User: How can a nanobody grip a site where small hydrophobic side chains lie among glutamates, glycines and exposed backbone? The target is an RNA-binding S4 domain-containing protein from Eubacteriales.

Target: MKQQISIDTPFIRLCDLLKYSGAAETGGQAKLVIQSGEVLVNGEVCTMRGKKLYHGDVAAYGGAEYEVCAPSSGSPAPEDPDTAAQPNTPHAGT

Starting nanobody: QVQLQESGGGLEQAGDSLRLSCAASGLIPNVAGSGWFRQAPGKEREFVAYIGVLTGSLYYTNSVKGRFTISRDNAKNTVYLQMNSLKPEDTAVYYCARIALRDGGYGREVYYYWGQGTQVTVSS

The two are predicted to dock like this:
């Protein structure tokens, strides 16, 4: 079953997407299933809890798909330099 | 060296059924899951079906839900894709994969072991 998940920001982190969509009840559950290779992003297994998902990106877990619907198209172009300050992608969520 | 071999592909008519098999020649340590992928001419490879080891969750891309079933037989080290109600848009080379996690960290290093592919052609 494919669900569309609307967000007001350009992206959502994978662990947050799973919690926000209800696919995982807690951050610990989201961490476990992602790190165990149970989650796909755009058809590839993804073990990074902090993977940024943009408009049109699809996470799959538990027999369902979760498509991100965001205000921007998910262009690879750089973000506004005045707001760019987040170089690391690993997220220590618990 | 582990190799994956797909079999069962062929030419079918729309509405027919076909079963693909994917046998592994040895053990792959720390397998997190198994999947089927396909690549139609002129298109990128796309995900079809996945089964995870931890929860046994089954996942299918939308276009095959209700028609395809992934399964595995651990005793034979084999993964299957049962393809029912075939459509011409299912025409592609089908690849099986084993997804393994390595180097002491679940969720840190993901390795795909790919088969060589088997052609499925569905005519109307």
């Amino acid at each position: 079953m494919k669900q569309q998940i609307s967000i007001d920001t350009p992206f959502i982190r994978l662990c947050d997407l799973l919690k926000y969509s209800g696919a995982a009840e807690t951050g610990g559950q989201a961490k476990l299933v992602i790190q165990s290779g149970e989650v796909l992003v755009n058809g590839e297994v993804c073990t990074m809890r902090g993977k940024k998902l943009y408009h049109g990106d699809v996470a799959a877990y538990g027999g369902a798909e979760y498509e991100v619907c965001a205000p921007s198209s998910g262009s690879p172009a750089p973000e506004d330099p005045d707001t760019a300050a987040q170089p690391n992608t690993p997220h220590a969520g618990t | 060296q582990v190799q994956l071999q797909e079999s069962g592909g062929g030419l079918e008519q729309a509405g027919d059924s076909l079963r693909l098999s994917c046998a592994a020649s040895g053990l792959i340590p720390n397998v997190a899951g198994s999947g089927w992928f396909r690549q139609a001419p002129g298109k990128e490879r796309e995900f079809v079906a996945y089964i995870g080891v931890l929860t046994g969750s089954l996942y299918y891309t939308n276009s095959v839900k209700g028609r395809f079933t992934i399964s595995r037989d651990n005793a034979k080290n084999t993964v299957y894709l049962q393809m029912n109600s075939l459509k011409p848009e299912d025409t592609a080379v089908y690849y099986c994969a084993r997804i393994a996690l390595r180097d002491g960290g679940y969720g840190r290093e993901v390795y795909y072991y790919w088969g060589q592919g088997t052609q499925v052609t569905v005519s109307s």

Advisor: It needs to cover the nonpolar patches while leaving polar groups with hydrogen-bond partners. All structures and binding outcomes here are computed predictions, not measurements. Numbering is sequential along each chain, and each mutant is made from the template, the best design so far.

User: Binder V53 hydrogen-bonds through its backbone to target E38, while G107 has no steady partner. If we introduce V53H and G107Q, should we expect improvement?

Advisor: No, expect no meaningful change, so the template stays. H53 loses that bond and Q107 meets target M48, perhaps offsetting the loss.

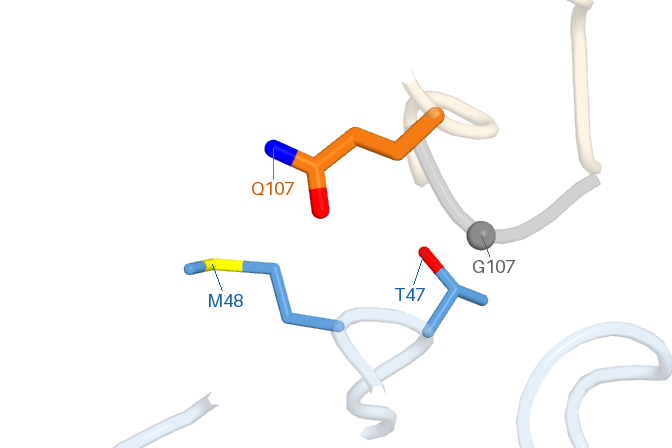
G107Q near target T47 and M48, with the old residue gray, the new orange and the target blue. Throughout, dashed lines are the polar contacts of just the one model drawn; some don't hold up in repeat predictions, and the text doesn't count them.

User: Binder A32 grazes target S36, G37 and E38, and Y59 rests against target A60 and G63. Would A32Y with Y59L disrupt binding?

Advisor: Yes, predicted binding weakens, and no reliable pose emerges. Tyrosine may crowd position 32, or leucine may poorly replace the flat ring at 59.

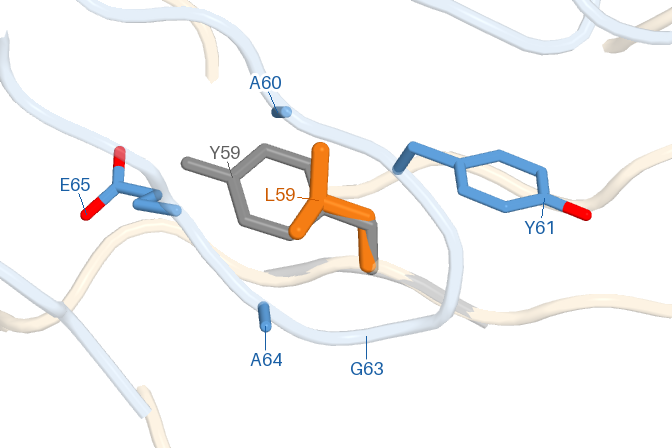
Y59L near target A60 and G63.

User: In CDR2, L54 touches target L32, S36 and E38, its backbone bonding to E38. In CDR3, Y112 hydrogen-bonds to target V45's backbone. With L54H and Y112M, is the hold firmer?

Advisor: No, it is predicted to be looser. The geometry is uncertain, but histidine is more polar than leucine, and methionine lacks tyrosine's hydroxyl.

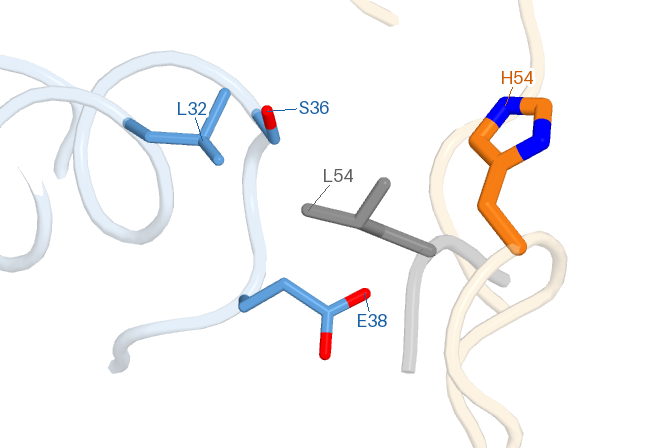
L54H near target L32, S36 and E38.

User: Binder Y50 covers target L40 and V45 and hydrogen-bonds to G37's backbone. Binder Y106 has no steady contact. Should Y50N and Y106N, together with Y112M, improve things?

Advisor: No, expect a decline, with no dependable placement. Removing two interface tyrosines probably costs both packing and hydrogen bonds.

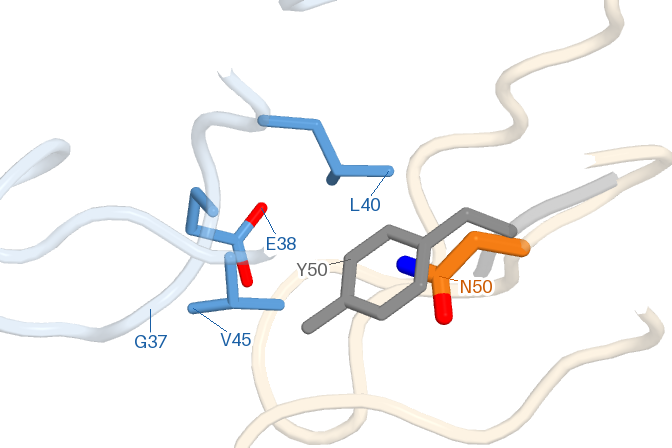
Y50N near target G37, L40 and V45.

User: Binder V110 sits against target V45 and T47. Would V110L, plus G107L at the unengaged glycine, disrupt binding?

Advisor: Yes, modelled binding suffers. The new contacts are unresolved; leucine may fit poorly where the shorter valine sits, or losing glycine may strain CDR3.

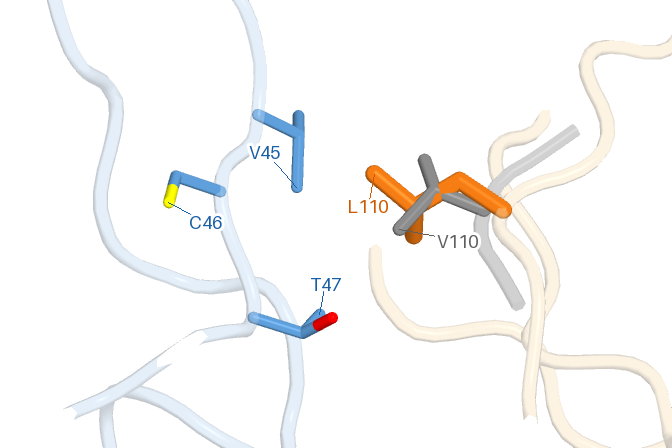
V110L near target V45, C46 and T47.

User: Binder L58 only brushes target G63, which Y59 also contacts. Do L58V and Y59F give a firmer grip?

Advisor: No, the predicted grip is about the same, and neither is kept. V58 remains peripheral, while F59 lies against target L40, A60 and G63, suggesting the hydroxyl is dispensable in this pose.

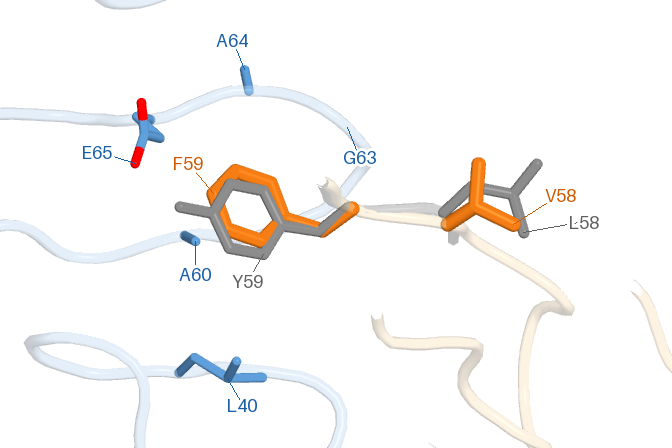
Y59F and L58V near target L40, A60 and G63.

User: If we pair Y59F with Y50E, replacing the ring over target L40 and V45, should the binder improve?

Advisor: No, expect it to worsen, without a clear pose. Since Y59F is tolerated alongside L58V, suspicion falls on E50, which would put negative charge by a hydrophobic patch and target E38.

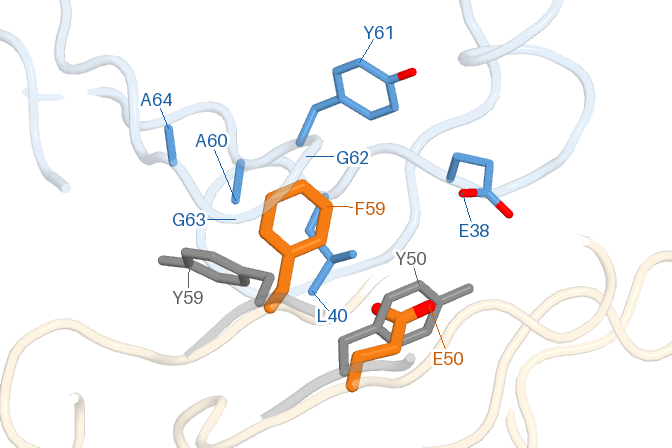
Y59F and Y50E near target E38, L40 and A60.

User: Would Y59L, facing target A60 and G63, and V110Y, facing target V45 and T47, disturb binding?

Advisor: Yes, weaker binding is predicted, and the contacts cannot be trusted. Both mutants with Y59L decline, hinting that the ring matters, though a bulky Y110 could also be responsible here.

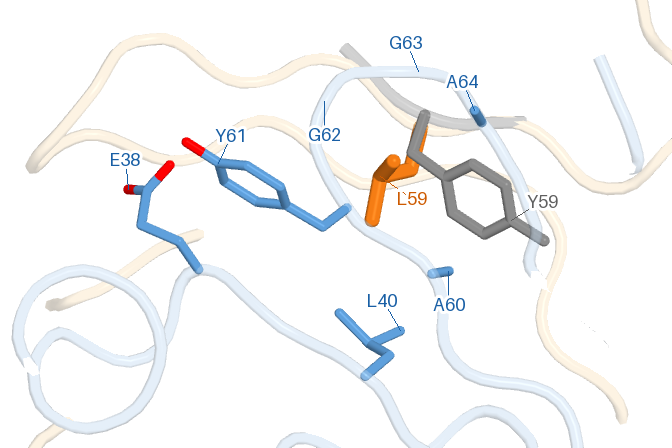
Y59L near target L40, A60 and G63.

User: Binder T55 touches and hydrogen-bonds to target E38, and I99 leans on target V45. Do T55N and I99L tighten the hold?

Advisor: No, the computed hold loosens. No arrangement is convincing, but both mutations remove beta branching, which might displace the polar or the nonpolar contact.

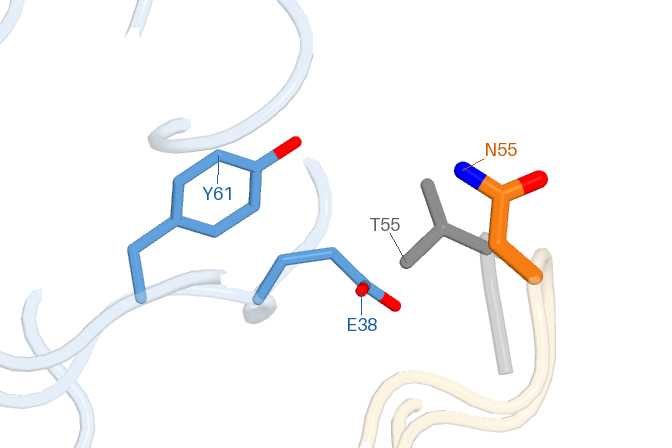
T55N near target E38 and Y61.

User: Binder L101 contacts target S36 and T47, while Y50 and L54 make their bonds to target G37 and E38. Should we expect improvement from Y50H, L54I and L101I?

Advisor: Yes, a large improvement is expected, and this becomes the template. The binder shifts, setting H50 against target L40, I54 against target E38 and I101 against target G37. Those two hydrogen bonds disappear, as do the ones from binder V53 and T55. In exchange, Y59 bonds to the backbone of target Y61 and G63, and R108 reaches target Q35. The new seating probably explains the gain, though no single mutation can claim it.

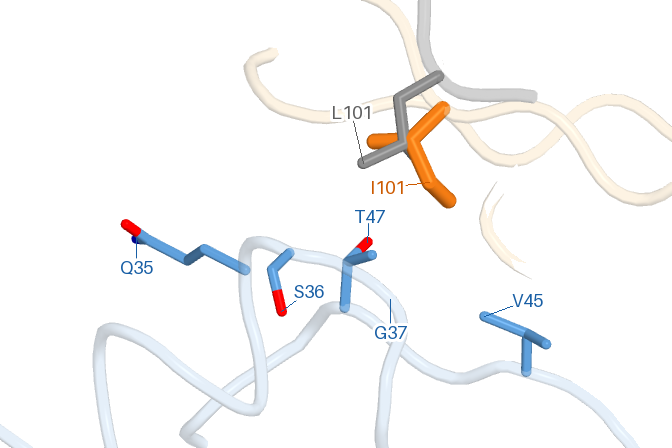
L101I near target S36, G37 and T47.

User: Binder R108 now lies against target Q35 and T47, bonding to Q35's backbone and, through its own backbone, to T47. Binder G105 has no lasting contact. Would G105Y with R108P disrupt binding?

Advisor: No, predicted binding improves, and both join the template. P108 keeps the packing and the T47 bond but loses the Q35 bond, while Y105 finds no steady partner. The contacts don't explain the gain; proline may stiffen CDR3 in a useful shape.

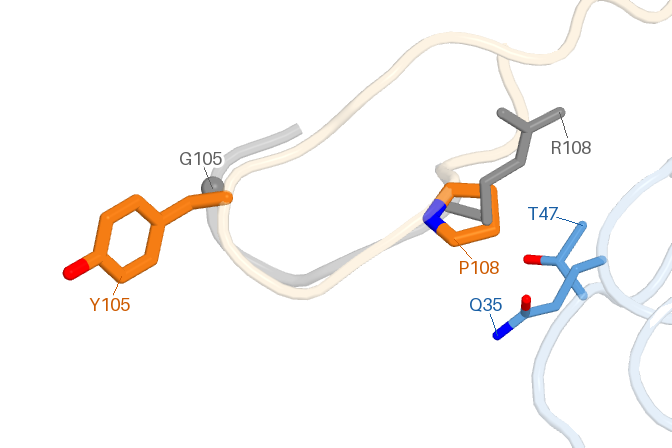
R108P and G105Y, with target Q35 and T47.

User: Binder S57 skims target G62 and G63, I99 still meets target V45, and G104 has no regular partner. With S57A, I99A and G104S, is the grip firmer?

Advisor: No, it is predicted to be far weaker. With no credible pose, lost packing and altered loop shape are both possible causes.

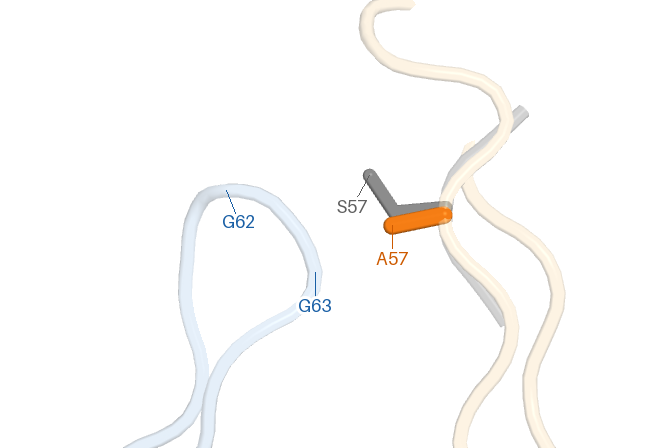
S57A near target G62 and G63.

User: If we introduce only I99A and G104S at those same positions, should the template improve?

Advisor: No, expect another steep decline and an unsettled pose. S57A is therefore not needed for the damage.

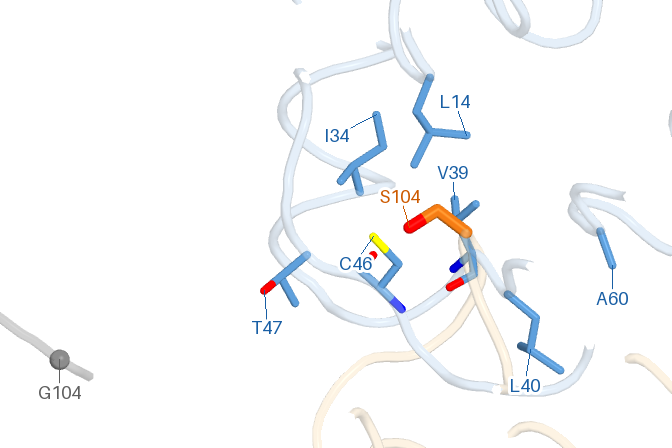
G104S, with target V39, L40, C46 and T47.

User: Binder Y111 makes no steady contact. Would Y111F together with I99A, opposite target V45, disrupt binding?

Advisor: No, it enhances modelled binding, and both are carried forward. A99 still touches target V45, F111 stays unengaged, and Y112 gains contact with target E44. This points to G104S in the preceding declines, perhaps because the loop needs glycine's backbone freedom, although F111 might instead compensate for A99.

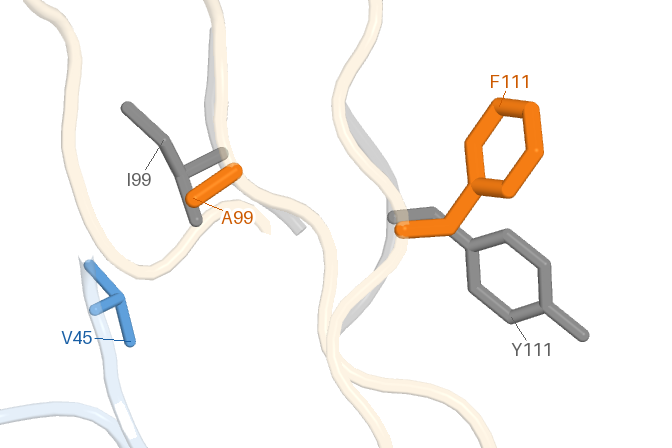
I99A and Y111F, with target V45.

User: Binder Y59 now contacts target L40, A60, Y61, G63 and E65, and bonds to the backbone of target Y61, G62 and G63. P108 sits on target Q35 and T47. Do Y59H and P108L strengthen the hold?

Advisor: No, the predicted hold is much weaker. The binder moves, H59 has no stable contact, and L108 merely grazes target G43. Histidine probably cannot match tyrosine's reach, and leucine gives up proline's rigidity.

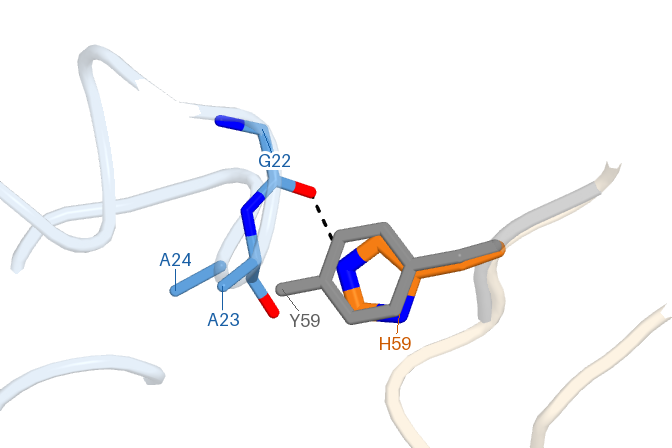
Y59H, with target G22, A23 and A24.

User: Should Y59G and P108V at those positions, plus V110I against target V45 and T47, improve the binder?

Advisor: No, expect a large decline, with placement uncertain. Glycine removes the whole side chain at 59, a likely cost, though the other mutations may contribute.

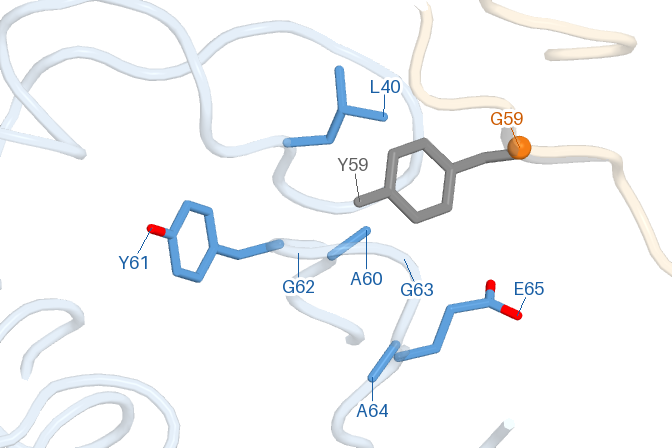
Y59G near target L40, Y61, G62 and G63.

User: Binder I101 now only skirts target Q35, S36, G37, V45 and T47, while V110 rests on the latter two. Would I101Y and V110W disrupt binding?

Advisor: Yes, severe disruption is predicted. No trustworthy pose results, possibly because two large rings prevent CDR3 from lying close.

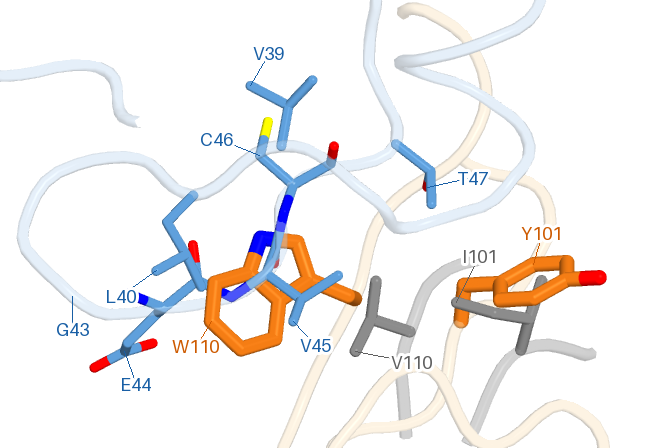
V110W and I101Y near target V45 and T47.

User: With I101R and V110I facing that same patch, does the binder hold on more firmly?

Advisor: No, it is expected to hold far less firmly. The contacts are unclear; arginine may bury an unpaired charge, or even isoleucine may be too large at 110.

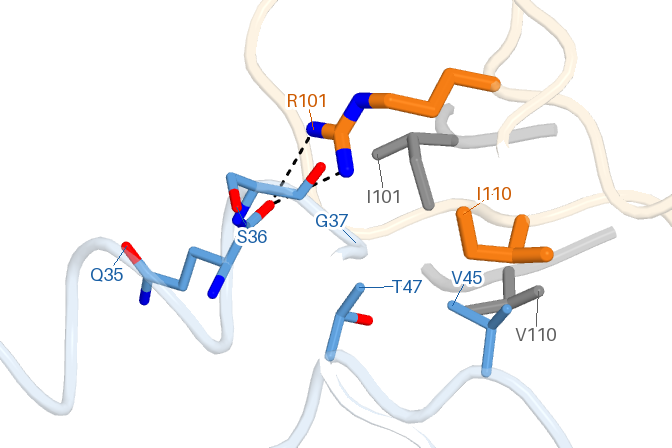
I101R and V110I near target Q35, V45 and T47.

User: Which design comes out best, and what does this target want?

Advisor: The best carries Y50H, L54I, I99A, L101I, G105Y, R108P and Y111F, and is predicted to bind far better than the start, with a confidently modelled interface.

Final design: QVQLQESGGGLEQAGDSLRLSCAASGLIPNVAGSGWFRQAPGKEREFVAHIGVITGSLYYTNSVKGRFTISRDNAKNTVYLQMNSLKPEDTAVYYCARAAIRDGYYGPEVFYYWGQGTQVTVSS

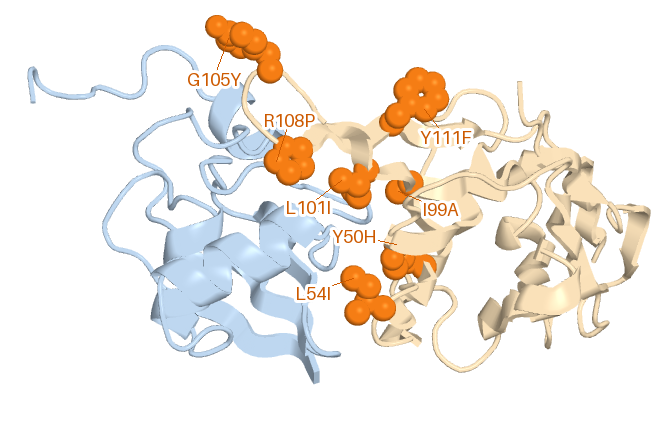
The final complex, with the target pale blue, the binder pale orange and the changed side chains as orange spheres.

The predictions favor compact side chains over the target's hydrophobic patch, flanked by tyrosines that bond to its backbone. Binder Y59 engages the target's Y61 to G63 turn, and Y112 bonds to target V45. Between them, H50 covers target L40, while the small, nonpolar A99 and V110 meet target V45.

At the edges, P108 fits against target Q35 and T47, I54 against target E38 and A32 against target G37. The framework adds F37 and F47 on target E44 and G43, and a salt bridge from K65 to target E65.

Because the mutations come in groups, the cautions are inferences. The predictions favor keeping G104 and the tyrosines at 59 and 112, and avoiding negative charge at 50, large or charged residues at 101, and anything bigger than valine at 110.